# Design review: a nanobody against an HxlR-type helix-turn-helix protein

The nanobody covered a surface of its target, a bacterial HTH hxlR-type domain-containing protein, that ran from helices across neighbouring strands to a proline-containing loop. Arginines lay among its polar and hydrophobic side chains. Every structure and binding outcome described here was computed rather than measured.

Target sequence: MAGNKFQTQDMMARCVPMTSVQAVLGGKWKILILWYIAFYKVQRFGQLMRRLDGITQSSLTKQLRELEQDGFLHREIYKEIPPKVEYSLTELGQSFTPILNQMMIWSEAHLCPPDYINPFGEDRTLPE

Starting nanobody: EVQLVESGGGLVQAGGSLRLSCVASGINYYFYHMAWYRQPPGNERDWVATIIDDDLFYADSVKGRFTVSRDNAKNTLYLQMNSLEPEDTATYYCWDEGNKIWGQGTLVTVSS

Structure prediction before any mutation:
């Protein structure tokens, strides 16, 4: 889907910045996935499954593949016994965290009820 | 709730082959991070093989003899076991790492 959007051949075409953002980060899950991985630093597939209420395994697999292909996530397989897989943010993914923080702050102010208590408490913002 | 059901175990002579199946309940189940374990009689459960998306990993004792595959259309994970040895005798379990779910197990007995 979004893989190749910023490759060299695509740089010869005109970029429409907000269309590009929608193409790589649009949908129900990708911003949430980035938030949880940014907040906890590293996530495993099962942790994301449990945090993303209602997501199916097939959907999460697709979202993670797309985010990895678009350069936001790093997937590391550790060949211990048994093997494990972890997801973390790339440099590109990390560069998006100030925007994620502003989205969270805006949402608290405008989309949550006045008596909302953030479950992440005082540490609800991402580092940086 | 997701349930895993193994099948395909049985008695086989040394050098023989078996294919184990692990069927997941539900529609559109995707086996992202799955594993096969085995429990020899009187022993602890040992890791056999793992699939993570398209990447395959095997314990040294089964490498070259066992192959993991999946068929997402049938919600089924497979373990093809070739060149079986008496030491492969065990109850075989599939494990879903994402949901933290064990199957019920299927017994494989390899006779000499």
């Amino acid at each position: 889907m979004a893989g190749n959007k910023f490759q060299t051949q695509d740089m010869m075409a005109r970029c429409v910045p907000m269309t590009s953002v929608q193409a790589v980060l649009g949908g129900k899950w990708k911003i949430l996935i980035l938030w949880y991985i940014a907040f906890y630093k590293v996530q495993r597939f099962g942790q994301l499954m449990r945090r993303l209420d209602g997501i199916t395994q097939s959907s999460l697999t697709k979202q993670l593949r797309e985010l990895e292909q678009d350069g936001f996530l790093h997937r590391e397989i550790y060949k211990e016994i048994p093997p494990k897989v972890e997801y973390s943010l790339t440099e590109l993914g990390q560069s998006f965290t100030p925007i994620l923080n502003q989205m969270m702050i805006w949402s608290e102010a405008h989309l949550c009820p006045p008596d909302y208590i953030n479950p992440f408490g005082e540490d609800r913002t991402l580092p940086e | 709730e997701v349930q895993l059901v193994e099948s395909g175990g049985g008695l086989v002579q040394a050098g023989g082959s078996l294919r184990l199946s692990c069927v997941a309940s539900g529609i559109n189940y995707y086996f992202y991070h799955m594993a096969w374990y085995r429990q020899p009689p009187g022993n602890e459960r040992d890791w056999v093989a793992t699939i993570i998306d398209d990447d395959l990993f095997y314990a040294d004792s089964v490498k070259g003899r066992f192959t993991v595959s999946r068929d997402n259309a049938k919600n089924t994970l497979y373990l093809q076991m070739n060149s079986l040895e008496p030491e492969d005798t065990a109850t075989y379990y599939c494990w879903d790492e994402g949901n933290k779910i064990w199957g019920q197990g299927t017994l494989v007995t390899v006779s000499s």

Numbering is sequential along each chain and follows no antibody scheme. Each design was built on, and compared with, the working design, meaning the best one up to that point. All mutations were in the binder.

## Design 1: Y to N at position 29, F to N at position 57

Y29 in CDR1, hydrogen bonded to target Q57, and F57 in CDR2, resting on target I77, K79 and P83, both became asparagine. Engineered into the starting nanobody, the mutations loosened predicted binding and were dropped. The variant could not be placed reliably on the target. Losing the ring over I77 and P83 was a plausible cause, although neither mutation was tested alone.

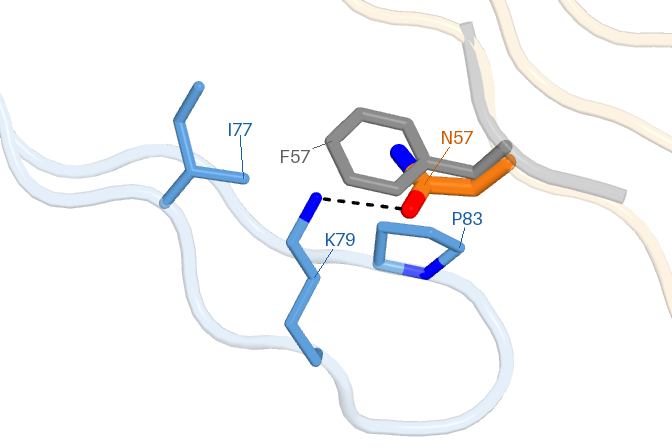
F to N at position 57 beside target I77, K79 and P83, with the old side chain gray, the new one orange and target residues blue. The close-ups each come from a single predicted structure, whose polar contacts are dashed; some don't hold up in repeat predictions, and the text doesn't count them.

## Design 2: D to E at position 55, N to Y at position 99

D55 in CDR2, which paired with target R75 and lay against I77, became glutamate. N99 in CDR3, which grazed target M49 and Q57, became tyrosine. The pair was predicted to enhance affinity and entered the working design. Y99 settled against M49 and Q57, while E55 only brushed I77 in this model. The ring's broader contact probably helped, but the two contributions could not be separated.

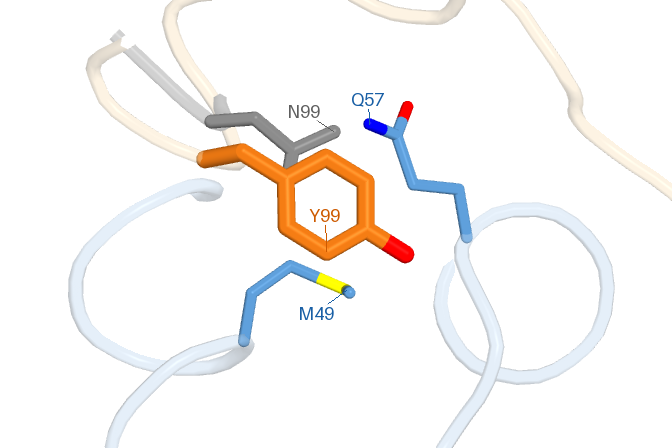
N to Y at position 99, with target M49 and Q57.

## Design 3: Y to L at position 30

Leucine replaced Y30, a CDR1 residue lying against the target's helical Q57, S58 and T61. Under this mutation, computed affinity went down, and tyrosine stayed. No dependable bound structure emerged. Leucine may have been too small to cover this polar stretch, and it had no hydroxyl to offer.

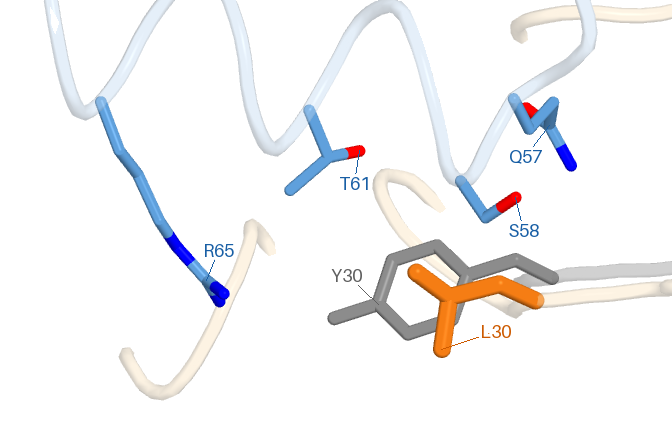
Y to L at position 30, with target Q57, S58, T61 and R65.

## Design 4: E to T at position 97

E97 in CDR3, which formed a salt bridge with target R44, became threonine. The result was predicted to be a far poorer binder than the working design and was set aside. Its position on the target was uncertain. A short, neutral side chain could not keep the salt bridge, which suggested that negative charge mattered in this basic region.

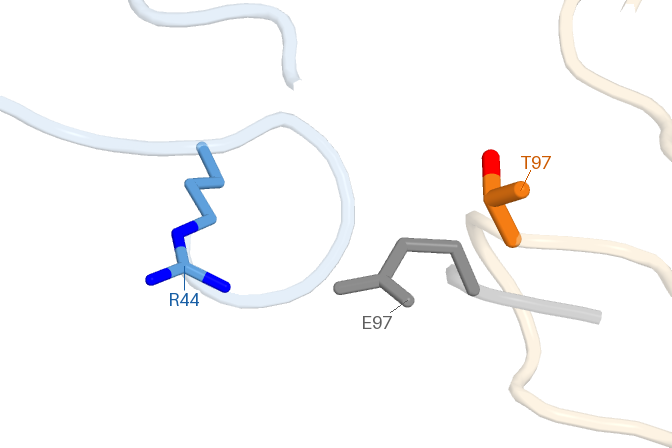
E to T at position 97, with target R44.

## Design 5: K to N at position 100

Asparagine replaced K100 in CDR3, whose positive charge sat close to target R44 and R50. Built into the working design, the mutation tightened modelled binding and was kept. N100 made only light contact with R50, and binder E97 gained a hydrogen bond to the backbone of target G46. Relief of charge repulsion was the likely benefit, perhaps letting the loop sit more comfortably.

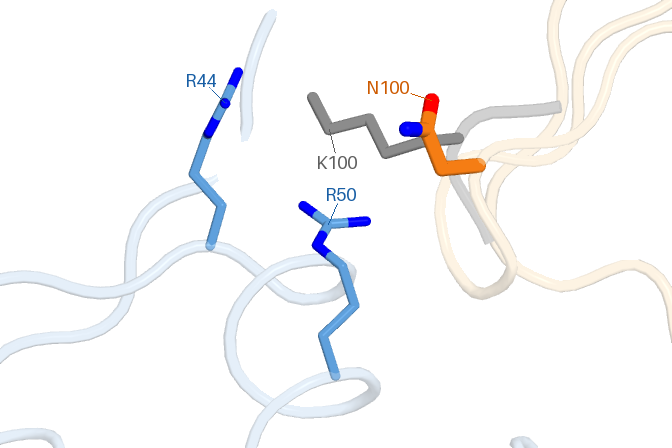
K to N at position 100, with target R44 and R50.

## Design 6: G to W at position 98

G98 in CDR3, in glancing contact with target F45, G46, M49, R50 and Q57, became tryptophan. The prediction marked this as strongly affinity-reducing, so glycine remained. There was no trustworthy placement to inspect. With the target already close around a residue lacking a side chain, an indole ring probably had nowhere to go.

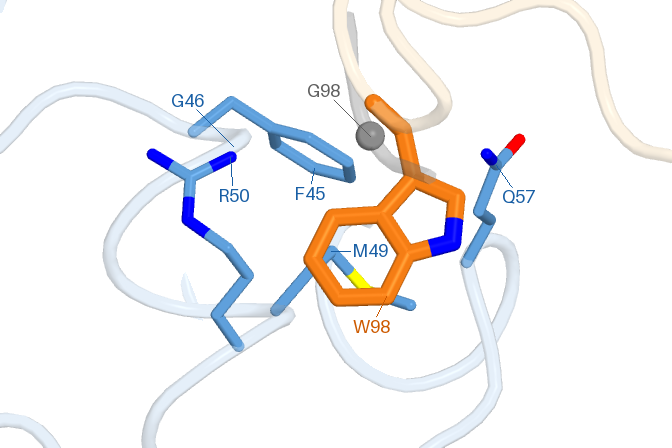
G to W at position 98, with target F45, G46, M49, R50 and Q57.

## Design 7: Y to F at position 32, N to Q at position 100

Y32 in CDR1, then resting on target Q57, S58 and T61, became phenylalanine, and N100, just reaching target R50, became glutamine. With these mutations, predicted affinity fell, and neither was retained. F32 kept only a faint contact with Q57, whereas Q100 lay against R50 and hydrogen bonded to it. The loss at position 32 may have outweighed that gain. In the starting model, the tyrosine had hydrogen bonded to target R75 and Y87, as a phenylalanine side chain could not.

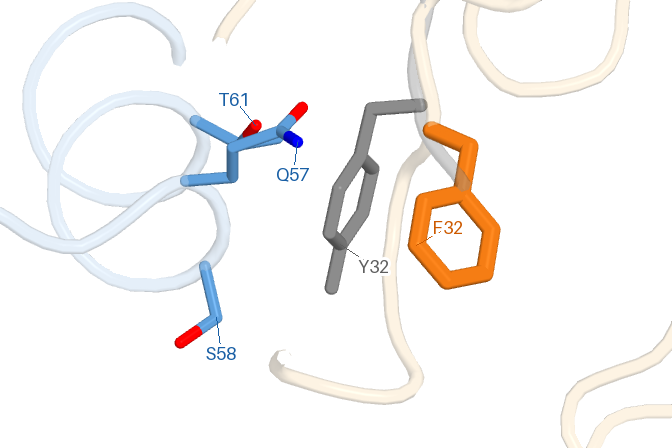
Y to F at position 32, with target Q57, S58 and T61.

## Design 8: Y to K at position 32

The same Y32, against target Q57, S58 and T61, was changed to lysine alone. This variant was expected to bind more poorly than the working design and was not pursued. K32 contacted target F45 and hydrogen bonded to Y87, but its charge ended up near R75. That repulsion, along with the missing ring, probably cost more than the new contacts returned.

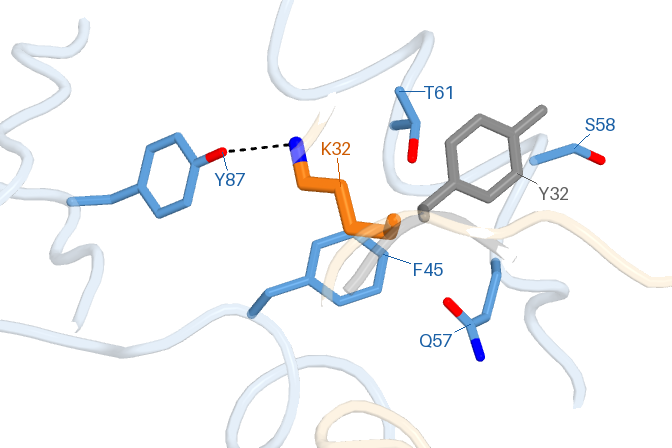
Y to K at position 32, with target F45, Q57, S58, T61 and Y87.

## Design 9: Y to E at position 32, I to T at position 52

Glutamate replaced Y32 beside target Q57, S58 and T61, and threonine replaced I52, a CDR2 residue resting on target V85. Together the mutations weakened computed binding, leaving the working design unchanged. E32 touched T61 and formed a salt bridge with target R65, T52 still met V85, and binder Y29 came to rest on target Q57. The new charge pair apparently did not make up for losing aromatic and hydrophobic bulk, though either mutation could have been responsible.

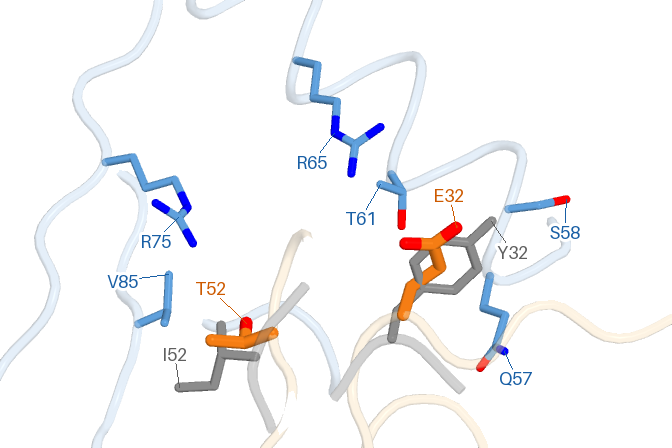
Y to E at position 32 and I to T at position 52, with target Q57, S58, T61, R65, R75 and V85.

## Design 10: F to P at position 57, D to L at position 96

Binder F57, covering target I77, K79 and P83, became proline. D96 in CDR3, hydrogen bonded to target Q57, became leucine. The combination was predicted to reduce affinity sharply and was discarded. Modelling gave no reliable complex. Proline removed the aromatic ring and may have strained the backbone, while leucine's side chain could not hydrogen bond, so both were plausible causes.

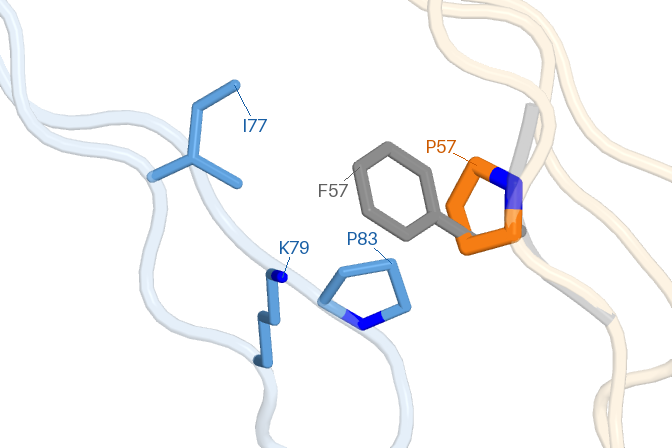
F to P at position 57, laid onto the earlier design's pose, with target I77, K79 and P83.

## Design 11: I to L at position 52

I52, in contact with target V85, was exchanged for its isomer leucine. Under this mutation, modelled affinity dropped steeply, and isoleucine stayed. L52 still lay against V85, so the contacts did not explain the loss. Isoleucine's branching next to the backbone may have suited the local shape better.

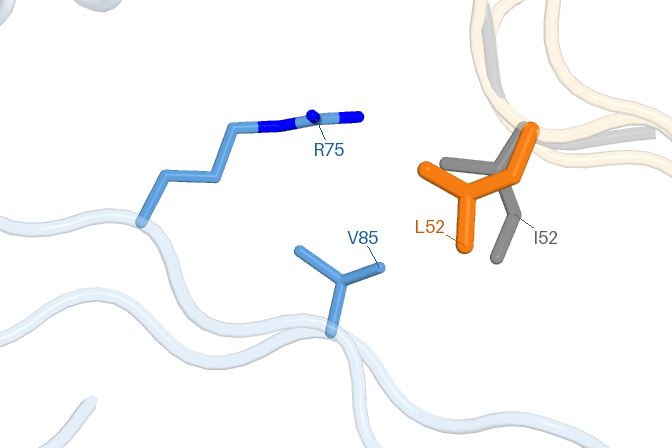
I to L at position 52, with target R75 and V85.

## Design 12: E to W at position 55

E55, which formed a salt bridge with target R75 in the working design's model, became tryptophan. Predicted binding was about on par with the working design, which kept glutamate. W55 leaned on target I77 instead. Hydrophobic contact may have compensated for the charge pair, or the position may simply have contributed little.

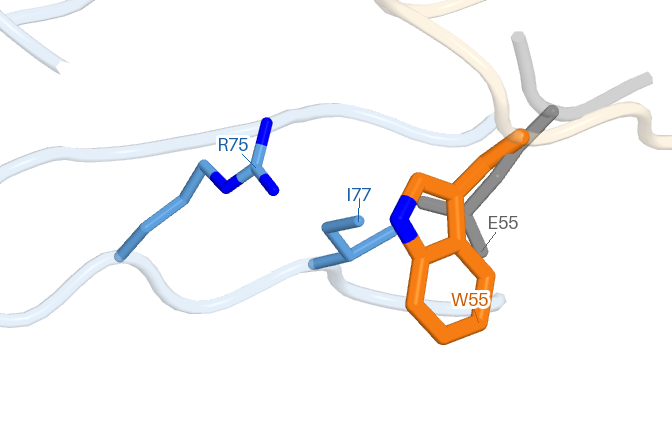
E to W at position 55, with target R75 and I77.

## Design 13: Y to W at position 32, G to K at position 98

Y32, on target Q57, S58 and T61, became tryptophan, while G98, skimming target F45, G46, M49, R50 and Q57, became lysine. Introduced together, the mutations greatly loosened predicted binding and were dropped. The bound arrangement was unresolved. Lysine probably crowded the glycine's site, as suspected for tryptophan in design 6, and brought positive charge near R50. The separate effect of W32 remained unknown.

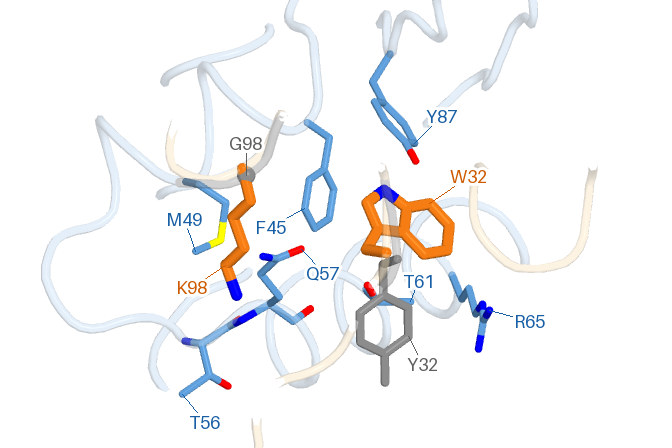
Y to W at position 32 and G to K at position 98, laid onto the earlier design's pose, with target F45, M49, T56, Q57, T61, R65 and Y87.

## Design 14: G to M at position 98, Y to N at position 99

Methionine replaced G98 next to target F45, G46, M49, R50 and Q57, and Y99, lying on M49 and Q57, reverted to asparagine. The pair was computed to be strongly affinity-reducing and was not adopted. It yielded no credible placement. Because the starting nanobody had accommodated N99, crowding at position 98 seemed the likelier cause, though losing the tyrosine may have added to it.

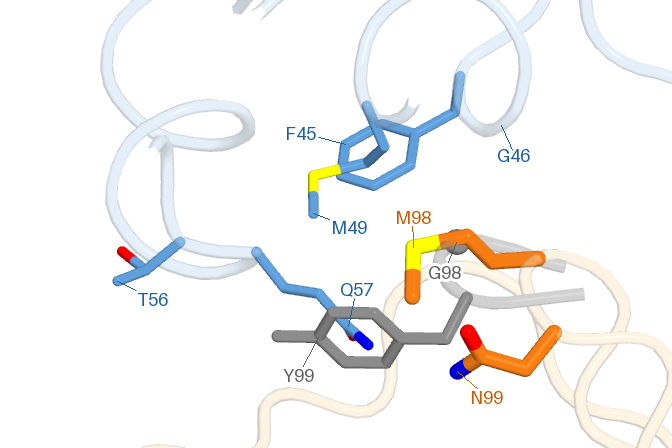
G to M at position 98 and Y to N at position 99, with target F45, G46, M49, T56 and Q57.

## Design 15: N to G at position 100

N100, at the edge of contact with target R50, became glycine. Predicted affinity held roughly steady, and asparagine was retained. G100 still grazed R50, and binder H33 gained contact with target V85. This supported the inference that design 5 had benefited from removing lysine, with little owed to the asparagine side chain.

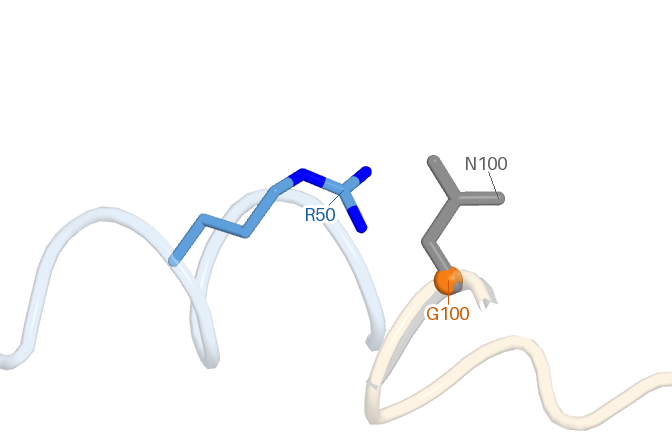
N to G at position 100, with target R50.

## Design 16: Y to D at position 29

Y29, by then only brushing target Q57, became aspartate. The variant was predicted to be a far better binder and became the working design. D29 nestled against target T56 and Q57, hydrogen bonding to the backbone of Q57 and S58 and to the S58 side chain. The backbone of binder Y32 also gained a hydrogen bond to Q57. The carboxylate probably capped the start of the target helix, where exposed backbone NH groups favor negative charge. Asparagine in design 1 lacked that charge, but its pairing with another mutation prevented a direct comparison.

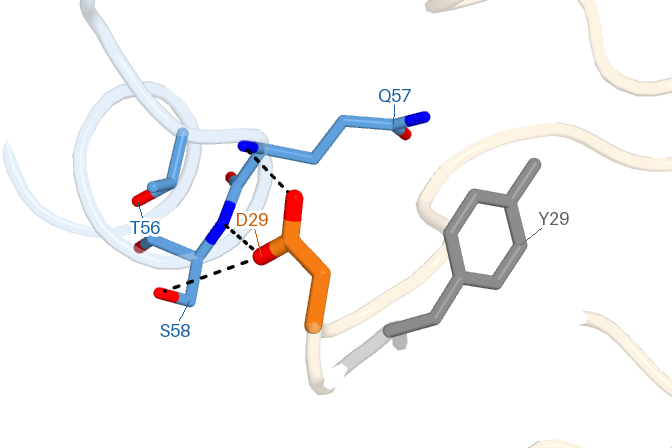
Y to D at position 29, with target T56, Q57 and S58.

## The resulting nanobody

Design 16 was the best overall, with a confidently modelled interface and far better predicted binding than the start. It carried Y to D at position 29, D to E at position 55, N to Y at position 99 and K to N at position 100.

Final sequence: EVQLVESGGGLVQAGGSLRLSCVASGINDYFYHMAWYRQPPGNERDWVATIIDDELFYADSVKGRFTVSRDNAKNTLYLQMNSLEPEDTATYYCWDEGYNIWGQGTLVTVSS

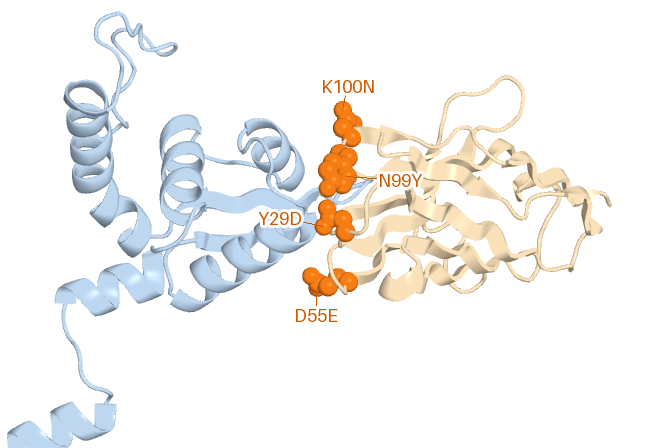
The whole final complex, with the target pale blue, the binder pale orange and the side chains that differ from the start as orange spheres.

## What this target wants from a binder

In CDR1, the predictions favored aspartate at position 29, against the helix start at target Q57 and S58. They also favored tyrosines at 30 and 32, with Y30 finally lying on target S58 and T61, and Y32 meeting F45 and T61 while hydrogen bonding to R75 and Y87.

In CDR3, they favored glutamate at 97 near target R44 and G46, glycine at 98 and a small neutral residue at 100. Y99 on target M49 and Q57, and D96 bonded to Q57, also appeared useful, though neither was varied alone.

Across the target's strands and loop, the favored design placed I52 on I77 and V85, and F57 on I77, K79 and P83. Binder W47 and T50 also met the loop, and D53 paired with target R65, but these went untested. Position 55 tolerated either glutamate or tryptophan.

The predictions argued against bulk at 98, lysine at 32 or 100 near the target's arginines, loss of the acid at 97, and treating leucine as a safe substitute at 30 or 52.